# Antibody variants against small nuclear ribonucleoprotein E

Our target is small nuclear ribonucleoprotein E: MAYRGQAQKVQKVMVQPINLIFRYLQNRSRIQVWLYEQVNMRIEGCIIGFDEYMNLVLDDAEEIHSKTKSRKQLGRIMLKGDNITLLQSVSN

We start from this antibody Fv, numbered sequentially along each chain: VH: QVQLVQSGAEVKKPGSSVKVSCKASGYTFTSADISWVRQAPGQGLEYLGYIIPEVIIPNYNEKFKGRVTITADKSTSTAYMELSSLRSEDTAVYYCARNDSSSSSGNNEDVWGQGTMVTVSS VL: DVVMTQSPLSLPVTLGQPASISCRSSQSVVEDFGYNRLNWFQQRPGQSPRRLIYKASNRDSGVPDRFSGSGSGTDFTLKISRVEAEDVGVYYCMQDFKLPDTFGQGTKLEIK

Predicted structure:
Amino acid sequence: MAYRGQAQKVQKVMVQPINLIFRYLQNRSRIQVWLYEQVNMRIEGCIIGFDEYMNLVLDDAEEIHSKTKSRKQLGRIMLKGDNITLLQSVSN
Amino acid sequence: QVQLVQSGAEVKKPGSSVKVSCKASGYTFTSADISWVRQAPGQGLEYLGYIIPEVIIPNYNEKFKGRVTITADKSTSTAYMELSSLRSEDTAVYYCARNDSSSSSGNNEDVWGQGTMVTVSS
Amino acid sequence: DVVMTQSPLSLPVTLGQPASISCRSSQSVVEDFGYNRLNWFQQRPGQSPRRLIYKASNRDSGVPDRFSGSGSGTDFTLKISRVEAEDVGVYYCMQDFKLPDTFGQGTKLEIK
């Protein structure tokens, strides 16, 4: 309800990554998440839930600065789906 | 003391639905997840799913093909499990539990409700 | 689904003697940091389940030290060093490595 007039339809993001997110959840994977308008940092955490709007719940989450490689512990967080641009597994 | 108290036993006809409640007390309801597990008479344990109460996001065992719905009400510190299109093989004791099996934070307390017998008979 | 297989399914034991229950998973349940996502539960007659062991070898709060868990990968063991009358019940292993969480068939421990 709060997002009337926000530009992006979640549908474009949901179509591409939703099957991937489901697999990450099933395997309880630790993933990295890139956010809209955040070029120098990303969020890493273990996915434990998501909804139809692609909002994600991450456990043991960390904020990672790309240049300094510094990490800030965040604990359990929710990421709003319309702020997500990319998801990646950290299994490498 | 941490406590999960479930609603009373129910007798249902095939094809109907049942909704079991699980009221939490003695801790901050949104600080831990609630899981649902069932046990058919004389049988083992079967996992149904869980809910993340802070944001009301459930996860389900796909075996139940969308028949299960798990919800929570933060204002009453109560989780719910609803099972629809009931069959005789759904006759079981249904448990709610706070056991943190999905968390890596190190919370190691295990709390179970007393169980709710659901009998499905024609 | 990850299949959990217990043996024996029935375990008669003399009071004061040790007991041992085996659990095997159909795939490894070791997460990236080396922890085994394997749990043991006890269900006394007429009661709700109670977790005894998490992460293969860690005792839950209030669990007597006569209970111990061991194993890694796919093979796990629950041991009771000296069986007491209150230990009668059914014991389940459970993996929480891959959704859905799955339980073994149970092992019924009885005093003979």

All the structures here are computer models, and the effects on binding are predicted from them rather than measured.

## The VH loops and VL CDR3

Our first design combines VH D33Q in CDR1 with VL D96E in CDR3, and predicted binding goes sharply down. In the starting design, VH D33 forms a salt bridge with target R76, and the backbone of VL D96 hydrogen-bonds to target R28. The variant cannot be placed reliably on the target. Glutamine lacks the charge for that salt bridge, a plausible cause, but we can't separate the two mutations.

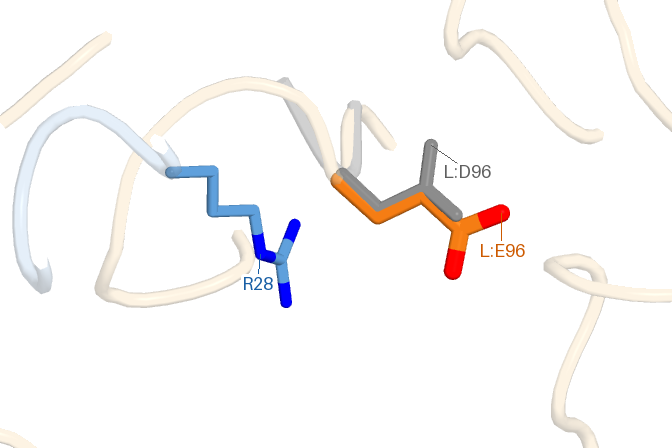
VL D96E near target R28, laid onto the earlier design's pose, with the old side chain gray, the new one orange and the target blue. Throughout, dashed lines are the polar contacts of just the one model drawn; the text follows the consensus of the predictions, so the two can differ.

Swap in VH I52V and VL D101Y, and we get a much weaker predicted binder. VH I52, in CDR2, rests against target I48 and V57, while VL D101, in CDR3, pairs with the positive charge of target R28. Valine offers less hydrophobic surface and tyrosine has no charge. Either loss could matter, and the model gives no trustworthy pose to examine.

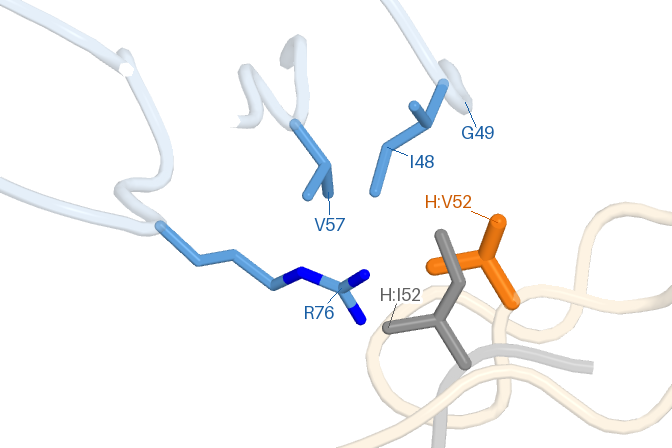
VH I52V with target I48, G49, V57 and R76.

For the design with VH I52L and VH I57M, predicted affinity is far lower than at the start. VH I57 originally lies along target G49, F50 and D51, next to the patch that VH I52 covers. Both replacements are hydrophobic, yet again no dependable pose emerges. We might infer that this strand surface needs a particular side-chain shape at one or both positions.

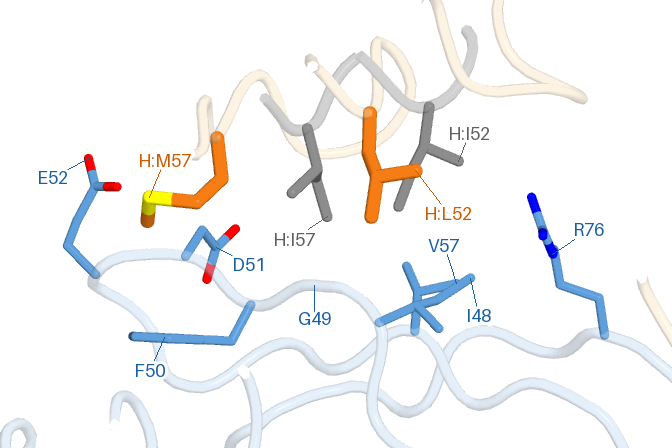
VH I57M and I52L with target I48, G49, F50, D51, V57 and R76.

Next, VL F97R in CDR3 is predicted to stabilize the complex greatly. The phenylalanine only grazes target N27 and R28, whereas the arginine hydrogen-bonds to the backbone of N27. A long hydrogen-bond donor seems to suit this spot, where a target helix gives way to a loop. This design becomes the current lead, and we carry VL R97 forward.

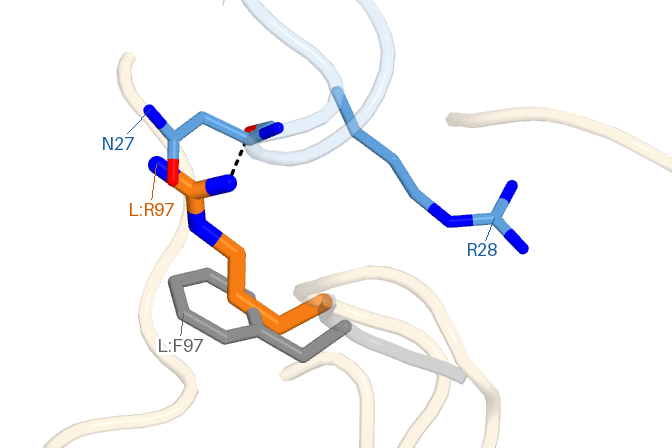
VL F97R with target N27 and R28.

What happens with VH D33Y? Predicted binding falls far below that of the current lead. A bulky, neutral ring replaces the aspartate that pairs with target R76, and the antibody's placement becomes uncertain. This mutation stands alone, so we have direct evidence that the position matters, probably through its salt bridge.

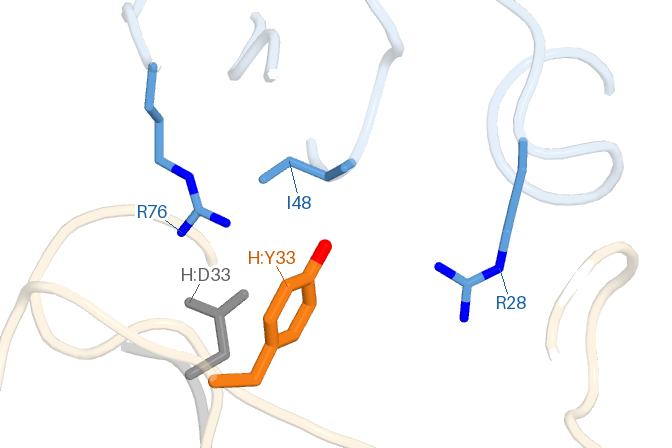
VH D33Y, laid onto the earlier design's pose, with target R28, I48 and R76.

Put VH S104Y and VL L99Q into the two CDR3 loops, and the antibody is expected to bind more weakly. VH Y104 keeps the serine's backbone hydrogen bond to target D60 and adds a bond to target Q73. VL Q99 keeps the leucine's backbone pairing with target Q26 and still lies against Q26 and R28, but loses target L25. VH N59 now meets L25 instead. Losing the leucine's hydrophobic contact may outweigh these gains, though the pair doesn't isolate it.

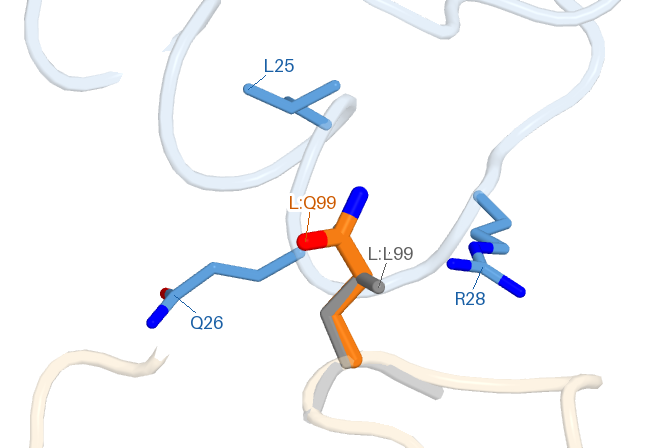
VL L99Q with target L25, Q26 and R28.

## VL CDR1, VH CDR2 and the target's helix

With VL D32R in CDR1 and VL D96V in CDR3, computed affinity is similar to the current lead's. The aspartate at VL 32 only brushes target R30; the arginine lies against it, so added contact may be offset by repulsion between positive charges. VL V96 keeps the hydrogen bond to target R28, which comes from the antibody's backbone and needs no acidic side chain. We keep neither mutation.

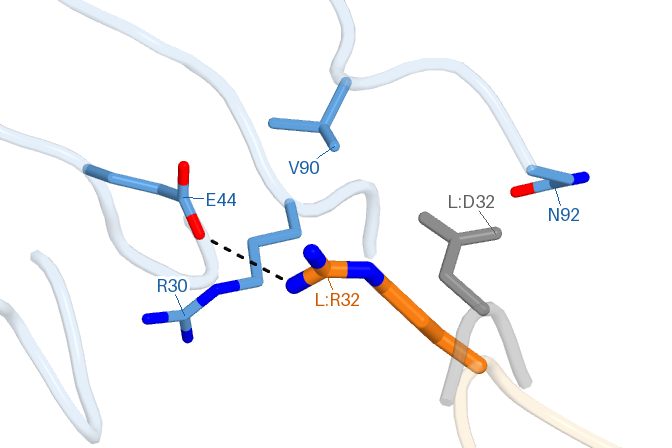
VL D32R with target R30, E44, V90 and N92.

Together, VH N59Y in CDR2 and VL F33R in CDR1 stabilize the modelled complex. VH 59 stays at the margin, trading faint contact with target L25 and Q26 for faint contact with F22 and L25. At VL 33, a ring resting on target R30 gives way to a positive charge near it. VL D32 gains a hydrogen bond to the R30 backbone, while VH S104 loses its bond to target D60. These mixed changes don't clearly explain the gain. Both mutations join the current lead.

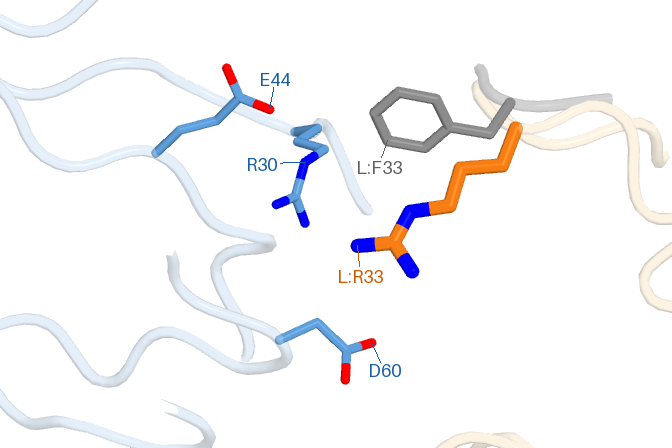
VL F33R with target R30, E44 and D60.

With VH Y50F, in CDR2, predicted binding goes down. The tyrosine hydrogen-bonds to the backbone of target I48, and phenylalanine hardly reaches that residue. The two differ only by a hydroxyl, so that bond to the target's strand is the likely reason tyrosine is preferred.

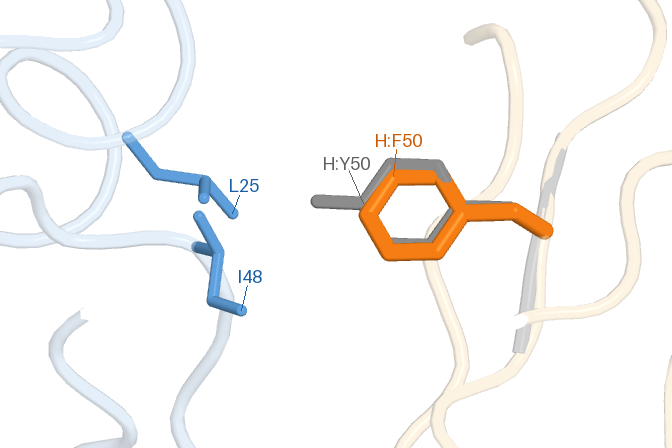
VH Y50F with target L25 and I48.

Swap in VL L99V and we end up with a far weaker predicted binder. Like leucine, valine contacts target L25, Q26 and R28 and keeps the backbone pairing with Q26. Elsewhere, framework residue VH E62 loses target F22, while VH Y59, VL R33 and VL K98 gain contacts with target L25, R30 and N27, respectively. That doesn't account for so large a drop. Perhaps leucine's shape and hydrophobicity both matter, which would also fit the design with glutamine here.

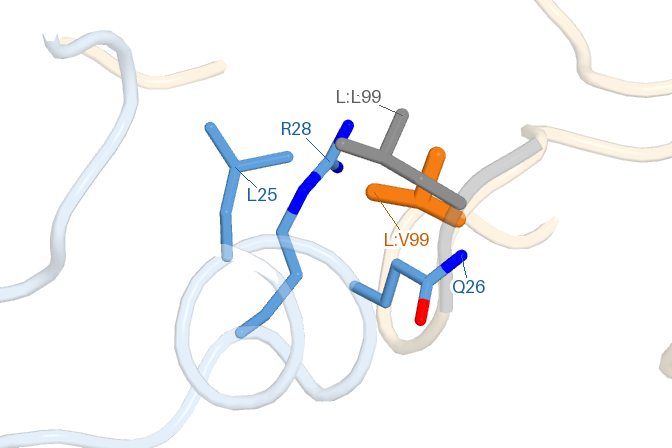
VL L99V with target L25, Q26 and R28.

The design carrying VL D32E and VL R33G has about the same predicted affinity as the current lead. The longer glutamate hydrogen-bonds to target S91 in place of the R30 backbone. Glycine removes the positive charge near target R30 and makes no lasting contact. This part of CDR1 may be tolerant, or the two effects may cancel. The lead is unchanged.

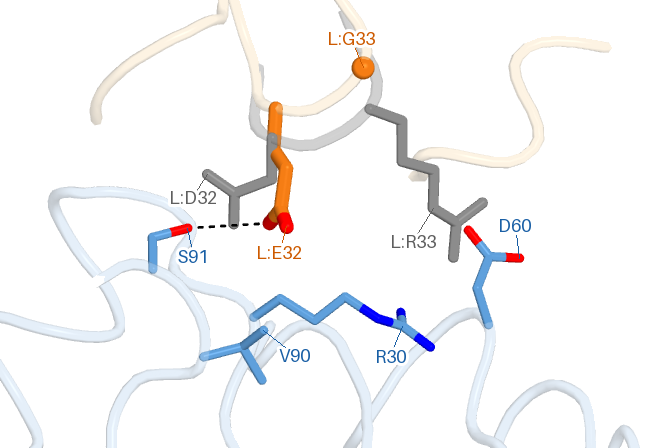
VL D32E and R33G with target R30, D60, V90 and S91.

## The CDR3 loops around target N27 and R28

The predicted outcome of VH E54Y with VL R97L is a less stable complex. VH 54, in CDR2, makes no persistent contact with the target as either residue. VL L97 gives up the arginine's hydrogen bond to the target N27 backbone and only skims Q26, N27 and R28. That loss is the likelier cause, and new hydrogen bonds from VH S104 to target D60 and from VL K98 to target N27 apparently don't compensate.

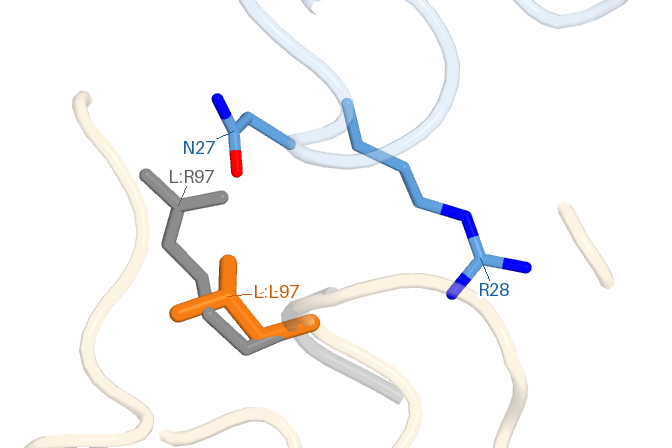
VL R97L with target N27 and R28.

What happens with VH N99R in CDR3 and VL E31D in CDR1? Predicted binding goes up. Neither original residue engages the target steadily, and nor does VL D31. VH R99 comes close to target R28, where we would expect repulsion. Meanwhile, VL R33 settles against target R30, and VL K98 against target N27. The benefit may therefore be indirect, and we can't assign it to either mutation. Both pass into the current lead.

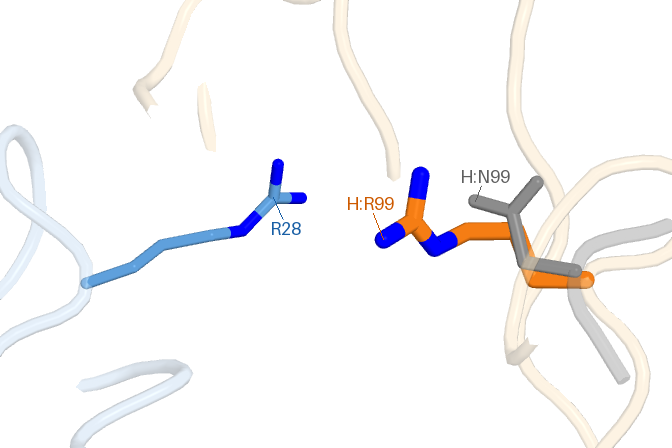
VH N99R with target R28.

Restore the asparagine with VH Y59N, and the antibody is predicted to bind much like the current lead. Tyrosine makes only glancing contact with target L25, as asparagine does with L25 and Q26. VL R33 also comes near the positive charge of target R71. The ring at VH 59 seems to contribute little in this background, although the lead retains it.

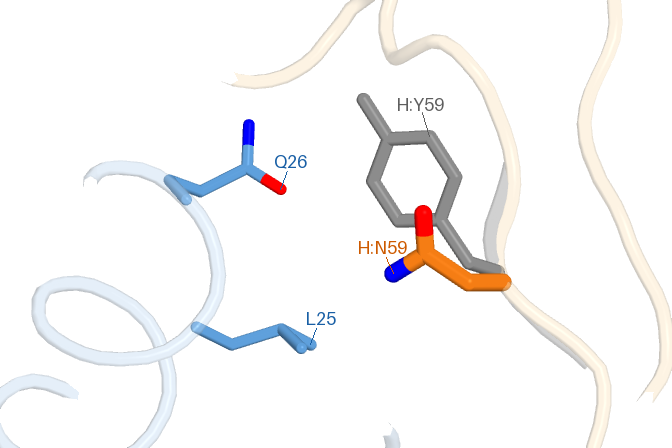
VH Y59N with target L25 and Q26.

For VH R99K, modelled affinity is similar to the current lead's. Lysine, like arginine, puts a positive charge near target R28, so nothing here appears to depend on arginine's particular head group. We stay with VH R99.

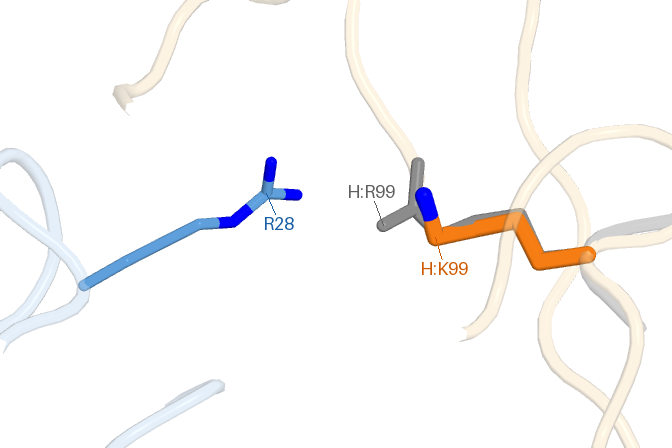
VH R99K with target R28.

Combining VL R97Y and VL D101W is predicted to destabilize the complex. The tyrosine leans on target R28 instead of bonding to the N27 backbone, and the tryptophan loses the aspartate's salt bridge with R28 without finding a steady partner. VH R99 is no longer close to R28. At target R30, VL D32 trades its backbone-directed hydrogen bond for a salt bridge, and VL R33 loses its close contact. Aromatic bulk seems a poor substitute for the polar contacts of VL CDR3, though either mutation could dominate.

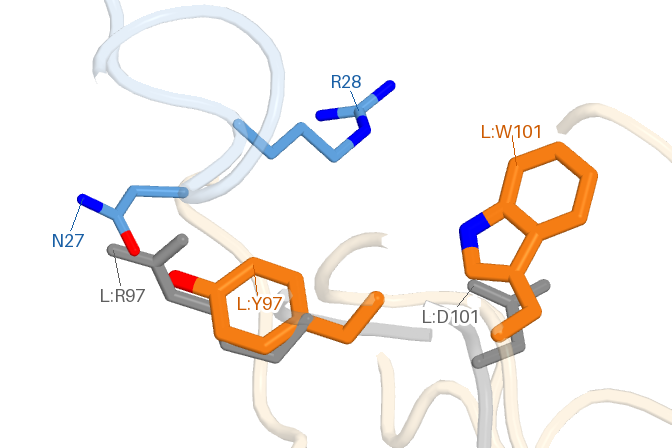
VL R97Y and D101W with target N27 and R28.

## The whole interface

The best design overall carries VH N59Y and N99R with VL E31D, F33R and F97R, and it is predicted to bind far better than the start. In its model, VL R33 also forms salt bridges with target D60 and E62, which may offset its closeness to target R30.

Here is its sequence: VH: QVQLVQSGAEVKKPGSSVKVSCKASGYTFTSADISWVRQAPGQGLEYLGYIIPEVIIPYYNEKFKGRVTITADKSTSTAYMELSSLRSEDTAVYYCARRDSSSSSGNNEDVWGQGTMVTVSS VL: DVVMTQSPLSLPVTLGQPASISCRSSQSVVDDRGYNRLNWFQQRPGQSPRRLIYKASNRDSGVPDRFSGSGSGTDFTLKISRVEAEDVGVYYCMQDRKLPDTFGQGTKLEIK

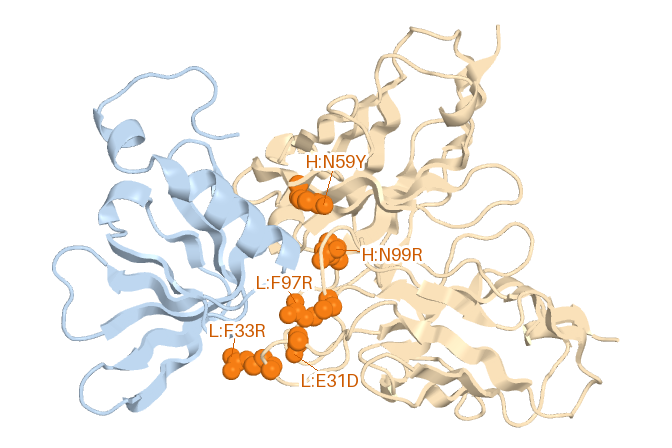
The whole final complex, with the target pale blue, the antibody pale orange and the side chains that differ from the start as orange spheres.

So what does this target want? The predictions favor aspartates facing its arginines: VH D33 at target R76 and, on evidence from paired mutations, VL D101 at target R28. They favor side chains that donate hydrogen bonds to its backbone, with VH Y50 reaching target I48 and VL R97 reaching target N27. They also favor closely fitted hydrophobic residues: leucine at VL 99 against the helix and, again judging from pairs, isoleucines at VH 52 and 57 against the strands.

There appears to be more freedom at VH 59 and VL 32, 33 and 96, and either arginine or lysine serves at VH 99. The predictions argue against neutralizing VH D33 or VL D101, removing the donors at VH 50 or VL 97, and assuming that a small hydrophobic swap, such as leucine to valine, is harmless.